# Reading the interface of a nanobody against a calpain domain protein

The target is a peptidase C2 calpain domain-containing protein from lamiids.

Target sequence: MRYSIHSQWRGYSAGGCQDYDSWHQNPQFRLRAMGPDASLPIHVFITLTQGVSFSRTTAGFKNFQSSHDSQMFYIGMRILKTRGRRAAYNIYLHESVGGTDYVNSREISCEMVLDPDPKGYTIVPTTIHPGEEAPFVLSVFTKASVALEAL

Starting nanobody, numbered sequentially along the chain: DVQLVESGGGLVQPGGSLRLSCAASGRDFSLTRFGWFRQAPGKAREFVVAIRGDITINDAVSLEGRFTISRDNAKNTVYLQINSLRPEDTAVYYCASIPMHSWDTSFKPENMDYWGQGTLVTVSS

Modelled complex:
């Protein structure tokens, strides 16, 4: 089964990576097993796909030579065992159960087995630098019944 | 590929100040974490201070408030301001870097990708 959520890095939510204090402002999502699967380990395949970066038009002016608007950002994601809560200001390495390094690619993926956690896991997709703005799709592929929801 | 060149070392009186520079060349300055290390004669290389994104990482040496790291992205340069210099600050100072695309943010000598050649700071009476 495929579970998808559409979101974006924009304004304050374009928080960048963990090298910036603004990291915790990125969109975050809870992944939680439902029904009989809630007490079992689940096998998940997670993808993050970035769309075309938002045009940065100065007030009333359009930049028609902006080939940079089509450039891909470095993107990454981290899966945290935070009992389904938003990740706080500081991430500790022991809270990470998986994820990716940052890659300059349209789409990235990771695969893992998640131990049962009734409150679920937190997924944090980001770019590297604050202010990098684009739409994105987060997708989870699994045989399990899950809820994927914005935090 | 990052190339690092330190400068600004020299002979200084106790209580004086120095500003060390680390000119970084290669692609990706904005995708790079930087740190300063030092090695006194006969001692192991030790971490001093680092910068990753907008976060400063301090050690016991830098927590005295005498060492300040900064970066100038327009000039592809990292700085180390050393104030209130003491004879025990005499060392070769090294700039080092690792890429930001790694999740691991630790600054240990064995984890650094690139090193500069070093610049000597001598504090004498």
């Amino acid at each position: 089964m495929r579970y998808s959520i559409h979101s974006q890095w924009r304004g304050y939510s374009a928080g960048g990576c963990q090298d910036y204090d603004s990291w915790h402002q990125n969109p975050q999502f809870r992944l939680r097993a439902m029904g009989p699967d809630a007490s079992l380990p689940i096998h998940v395949f997670i993808t993050l796909t970035q769309g075309v970066s938002f045009s940065r038009t100065t007030a009333g002016f359009k930049n028609f030579q902006s080939s940079h608007d089509s450039q891909m950002f470095y993107i990454g994601m981290r899966i945290l065992k935070t009992r389904g809560r938003r990740a706080a200001y500081n991430i500790y390495l022991h809270e990470s159960v998986g994820g990716t390094d940052y890659v300059n690619s349209r789409e990235i993926s990771c695969e893992m087995v998640l131990d049962p956690d009734p409150k679920g896991y937190t997924i944090v997709p980001t770019t590297i630098h604050p202010g990098e703005e684009a739409p994105f799709v987060l997708s989870v592929f699994t045989k399990a019944s899950v809820a994927l929801e914005a935090l | 590929d990052v190339q690092l060149v330190e400068s600004g070392g020299g002979l200084v009186q106790p209580g004086g100040s120095l500003r060390l520079s680390c000119a970084a060349s290669g692609r990706d300055f904005s995708l790079t974490r930087f740190g300063w290390f030092r090695q006194a004669p006969g001692k192991a290389r030790e971490f001093v201070v680092a910068i990753r994104g907008d976060i400063t990482i301090n050690d016991a040496v830098s927590l005295e408030g005498r060492f300040t790291i900064s970066r100038d992205n327009a000039k592809n340069t990292v700085y180390l301001q050393i104030n209130s210099l003491r004879p025990e600050d005499t060392a070769v100072y090294y700039c080092a870097s690792i890429p930001m695309h790694s999740w691991d943010t630790s600054f240990k000598p064995e984890n650094m990708d690139y090193w500069g050649q070093g610049t000597l700071v001598t504090v004498s009476s």

All structures and binding outcomes here are computed predictions, not measurements.

## 1. R52->G/G53->L

What happens when the binder's CDR2 takes R52->G/G53->L?

Prediction: Binding is weaker, so the starting design remains the running best. Binder R52 makes a salt bridge to target D19 and a hydrogen bond to the backbone of target Q18, and glycine makes neither. The new L53 rests against target D19 and Y20 and adds a backbone hydrogen bond to D19, apparently without making up the difference.

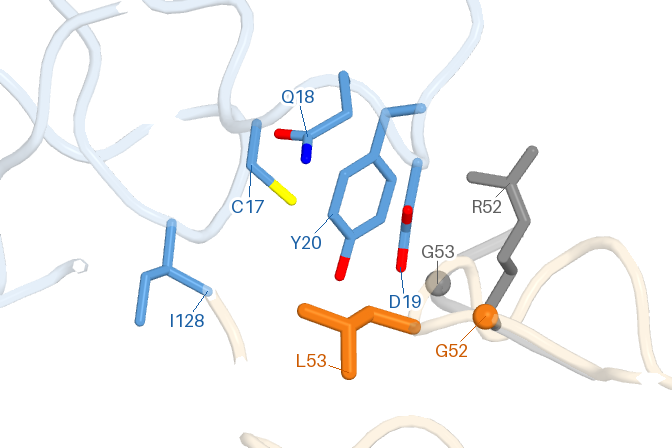
R52->G/G53->L near target Q18, D19 and Y20, with old side chains gray, new ones orange and target residues blue. Here and below, any dashes link polar atoms that lie close in one sampled model; the text counts only contacts that most of the models share.

## 2. S30->D/I55->L

How does the binder respond to S30->D/I55->L?

Prediction: The pair is neutral and is not kept. Binder position 30 bonds to target H129 through its backbone, which aspartate supplies just as serine does. At binder position 55, leucine trades packing against target D19 and Y20 for contact with D21.

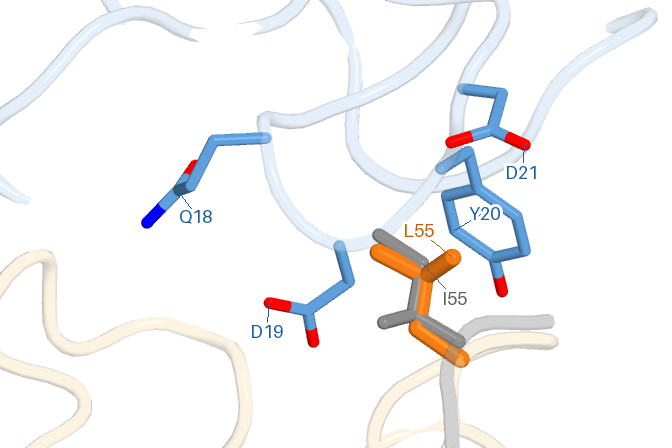
I55->L beside target Q18, D19, Y20 and D21.

## 3. G53->N/S102->A

What should we expect from G53->N/S102->A?

Prediction: The effect is strongly negative, and the running best stands. Binder G53 only grazes target D19 and Y20, as binder S102 does target Q18 and D101. The variant cannot be placed reliably on the target, and those light contacts do not explain why.

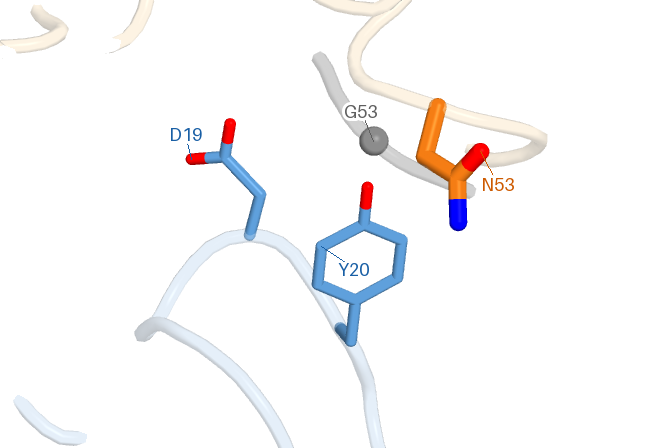
G53->N beside target D19 and Y20.

## 4. R33->N/R52->H

Suppose two binder arginines change together, as R33->N/R52->H?

Prediction: This variant scores far below the running best. Both arginines form salt bridges with target D19, and without them no dependable binding arrangement emerges. Asparagine is uncharged and histidine mostly so, which probably leaves that carboxylate short of a positive partner.

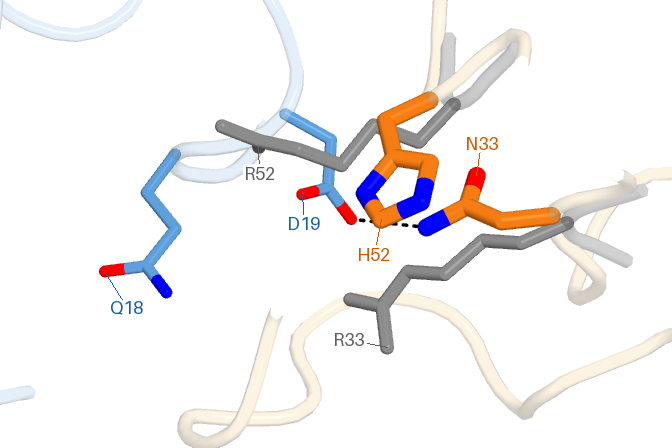
R33->N/R52->H with target Q18 and D19.

## 5. L31->I/I55->G

Where does L31->I/I55->G take the design?

Prediction: The swaps are strongly deleterious and are dropped. Binder L31 nestles against target Y74, I128 and H129, while binder I55 covers target D19 and Y20. The variant's placement is uncertain. Isoleucine branches closer to the backbone than leucine, and glycine offers no side chain, so either could spoil the packing.

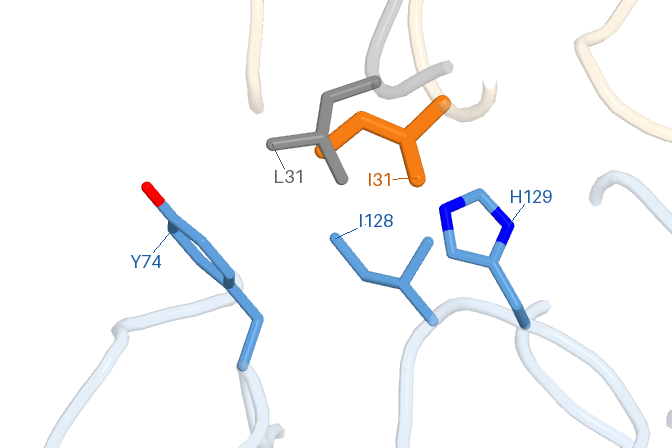
L31->I near target Y74, I128 and H129, with the variant overlaid on the earlier design's pose.

## 6. D54->N/H101->S

What comes of D54->N/H101->S?

Prediction: Binding is stronger, and this variant becomes the running best. Binder D54 holds a negative charge close to target D21. Asparagine removes that likely repulsion while preserving hydrogen bonds to the backbone of target D19 and D21 and packing against Y20. In CDR3, binder S101 retains histidine's backbone pairing and contact with target Y102.

Elsewhere, binder M100 gains contact with target I128, and binder T105 with target Q18. Charge relief is a plausible explanation, though neither swap is tested alone.

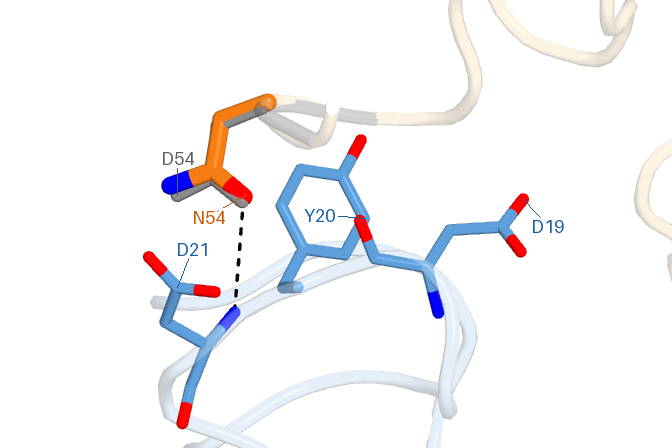
D54->N alongside target D19, Y20 and D21.

## 7. G53->A/S101->F

Building on that design, how does G53->A/S101->F fare?

Prediction: It scores far below the running best. Binder A53 now meets target Y20, and binder F101 reaches target Y74 while keeping the backbone bond to target Y102. However, binder L31 loses target Y74, and binder S30 and R52 lose their hydrogen bonds to target H129 and Q18. Added bulk at either site may displace established contacts.

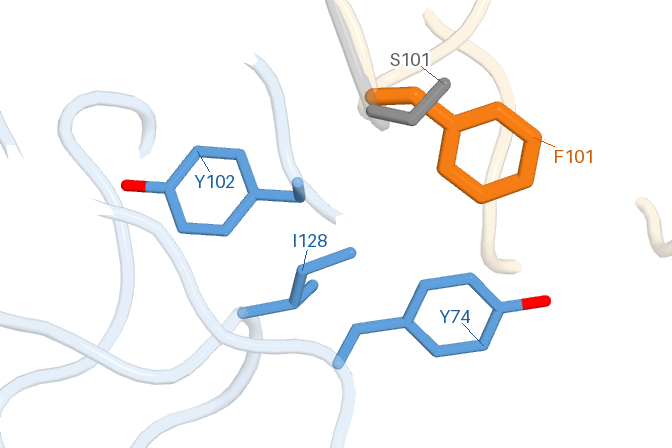
S101->F among target Y74, Y102 and I128.

## 8. R52->L/I55->F

What is the effect of R52->L/I55->F in CDR2?

Prediction: Binding is about the same, so the running best stays. Binder L52 still touches target D19 but gives up the salt bridge and the bond to target Q18. Binder F55 spreads across target D19, Y20 and now D21, which may compensate. With binder R33 still present, R52 appears replaceable in this combination.

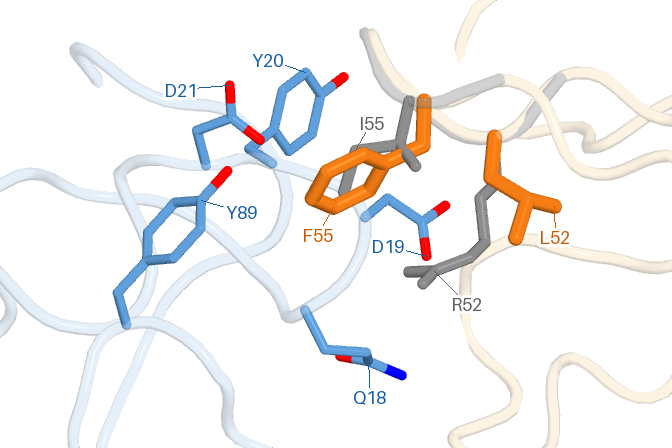
R52->L/I55->F with target Q18 through D21 and Y89.

## 9. G53->N/W103->Y

And if the swaps are G53->N/W103->Y?

Prediction: The effect is sharply negative, and neither is retained. Binder W103 lies against target Q18 and R78. Tyrosine keeps R78 but leaves Q18, settling along target G98 through D101 and bonding to target S96. Binder N53 makes only glancing contact, and binder S30, R52 and N54 each lose a hydrogen bond. The new contacts seem a poor exchange, although either swap could be responsible.

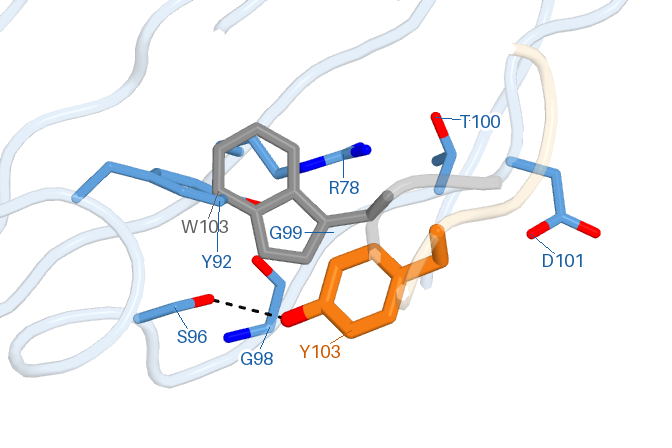
W103->Y near target R78, S96 and G98 through D101.

## 10. R33->Y/G53->V

How would R33->Y/G53->V compare with the running best?

Prediction: Binding is much weaker, and the variant is set aside. Binder Y33 offers target D19 a hydrogen bond in place of a salt bridge, and the backbone of binder V53 bonds to it too. The nanobody shifts, and its S30 and L31 lose hold of target H129. Neutral hydrogen bonds may not replace the charge pairing, or valine may fit poorly where glycine sits.

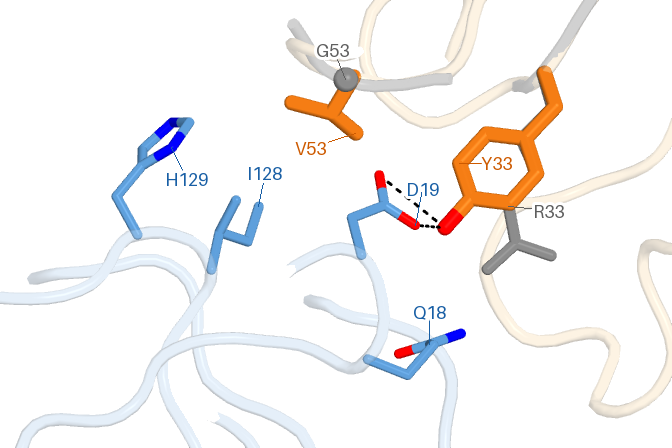
R33->Y/G53->V near target Q18, D19, I128 and H129, with the old binder overlaid on the new pose.

## 11. R33->K/R52->V

What follows from R33->K/R52->V?

Prediction: The pair is strongly deleterious and is discarded. Where the two binder arginines engage target D19, the variant yields no trustworthy complex. Valine removes one charge, and lysine keeps the other but lacks arginine's flat, multiply bonding tip. A positive charge at binder position 33 therefore seems insufficient in itself.

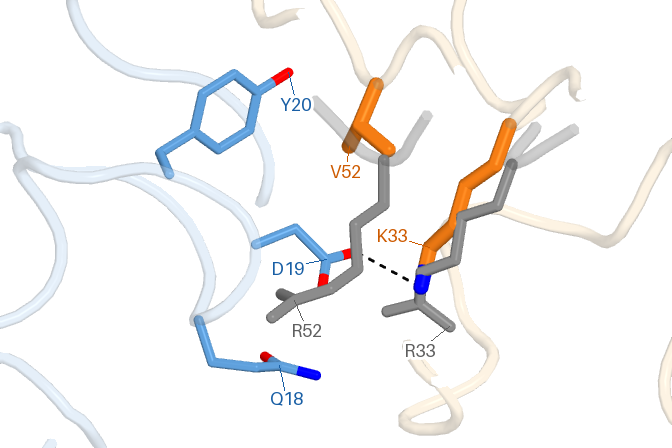
R33->K/R52->V beside target Q18, D19 and Y20.

## 12. R33->S/I55->P

What does R33->S/I55->P do?

Prediction: It scores far below the running best. No reliable placement is found, so we can only reason from the old contacts. Serine cannot reproduce binder R33's salt bridge to target D19, and proline may distort CDR2 where binder I55 meets target D19 and Y20.

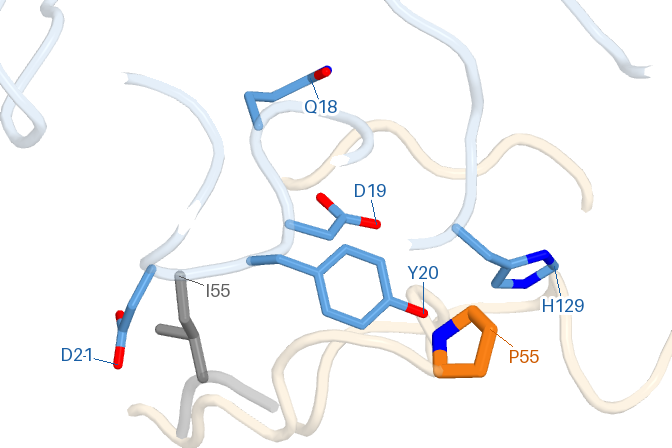
I55->P near target Q18 through D21 and H129, with the variant overlaid on the earlier design's pose.

## 13. S101->I/S102->R

How do the neighbouring CDR3 swaps S101->I/S102->R turn out?

Prediction: They are beneficial, giving a new running best. Binder I101 keeps its backbone pairing and packing with target Y102 and adds target Y74, a sensible setting for a hydrophobic side chain. Binder R102, like the serine it replaces, only brushes target Q18 and D101.

Binder N54 also gains a hydrogen bond to target D21, while binder M100 and T105 give up the contacts acquired in variant 6. Packing against the two tyrosines may explain the gain, but a contribution from arginine cannot be excluded.

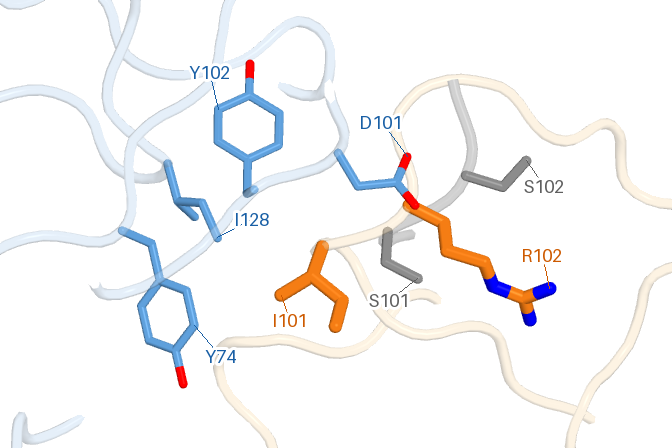
S101->I/S102->R with target Y74, D101, Y102 and I128.

## 14. T105->V/S106->T

Further along CDR3, what about T105->V/S106->T?

Prediction: The effect is neutral, and the running best is unchanged. Neither binder position holds a lasting contact with the target before or after these swaps, which probably accounts for the tolerance.

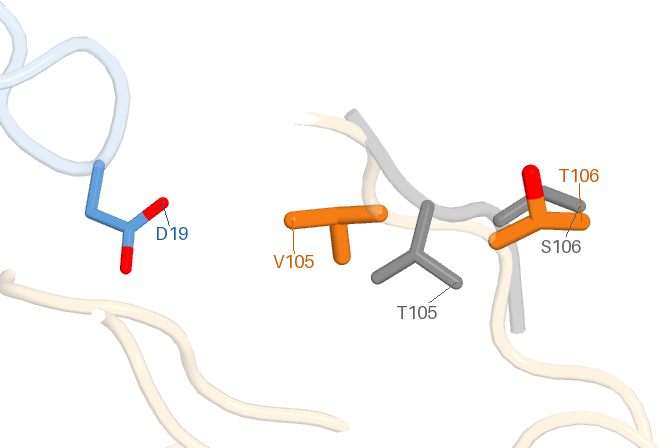
T105->V/S106->T, shown with target D19.

## 15. R33->G/I55->W

What results from R33->G/I55->W?

Prediction: Binding is far weaker, and the swaps are not adopted. Binder W55 spans target D19, Y20, D21 and Y89 and bonds to the backbone of target Q18. Yet binder G33 loses the salt bridge to target D19, and binder R52 loses its own bond to Q18. Broader packing apparently cannot cover those losses.

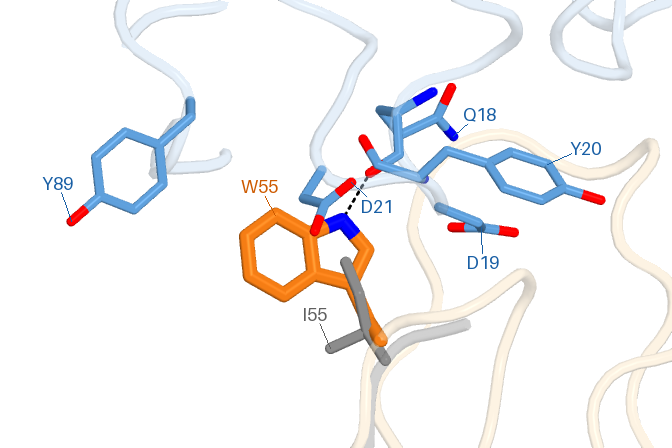
I55->W against target Q18 through D21 and Y89.

## What the target wants

The best design overall is variant 13, which carries D54->N/H101->I/S102->R relative to the start. It scores far above the starting nanobody, and its interface is predicted with confidence.

Final sequence: DVQLVESGGGLVQPGGSLRLSCAASGRDFSLTRFGWFRQAPGKAREFVVAIRGNITINDAVSLEGRFTISRDNAKNTVYLQINSLRPEDTAVYYCASIPMIRWDTSFKPENMDYWGQGTLVTVSS

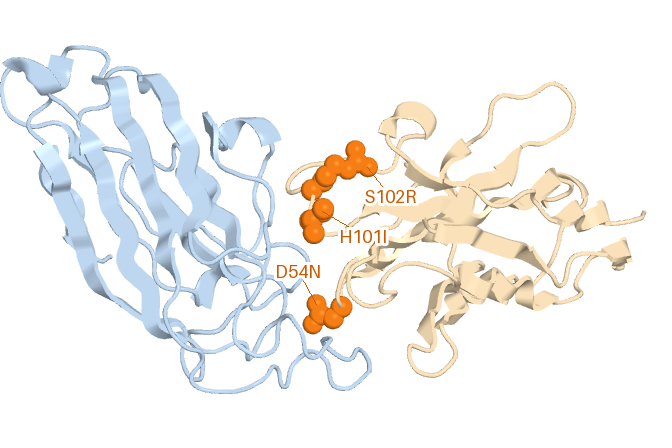
The final complex, with the target pale blue, the binder pale orange and side chains that differ from the start as orange spheres.

The predictions favor a binder that grips the target loop from Q18 to D21. Arginines at binder positions 33 and 52 pair with target D19. Every variant replacing R33 fares much worse, always alongside another swap, whereas R52 can give way to leucine when F55 accompanies it. Near target D21, the favored design has a neutral hydrogen-bonding asparagine at binder position 54 and a hydrophobic side chain at 55.

Hydrophobic packing supports that grip. Binder L31 meets target Y74, I128 and H129; binder M100 meets target D19 and Y20; binder I101 meets target Y74 and Y102; and binder W103 meets target Q18, R78 and I91. Backbone hydrogen bonds from binder positions 30, 54, 101 and 103 complete the interface.

Because all swaps come in pairs, individual lessons remain inferences. Still, the predictions favor keeping binder L31, R33, G53 and W103, and avoiding glycine or proline at 55, a negative charge at 54, and bulk that gains new contacts at the expense of established ones.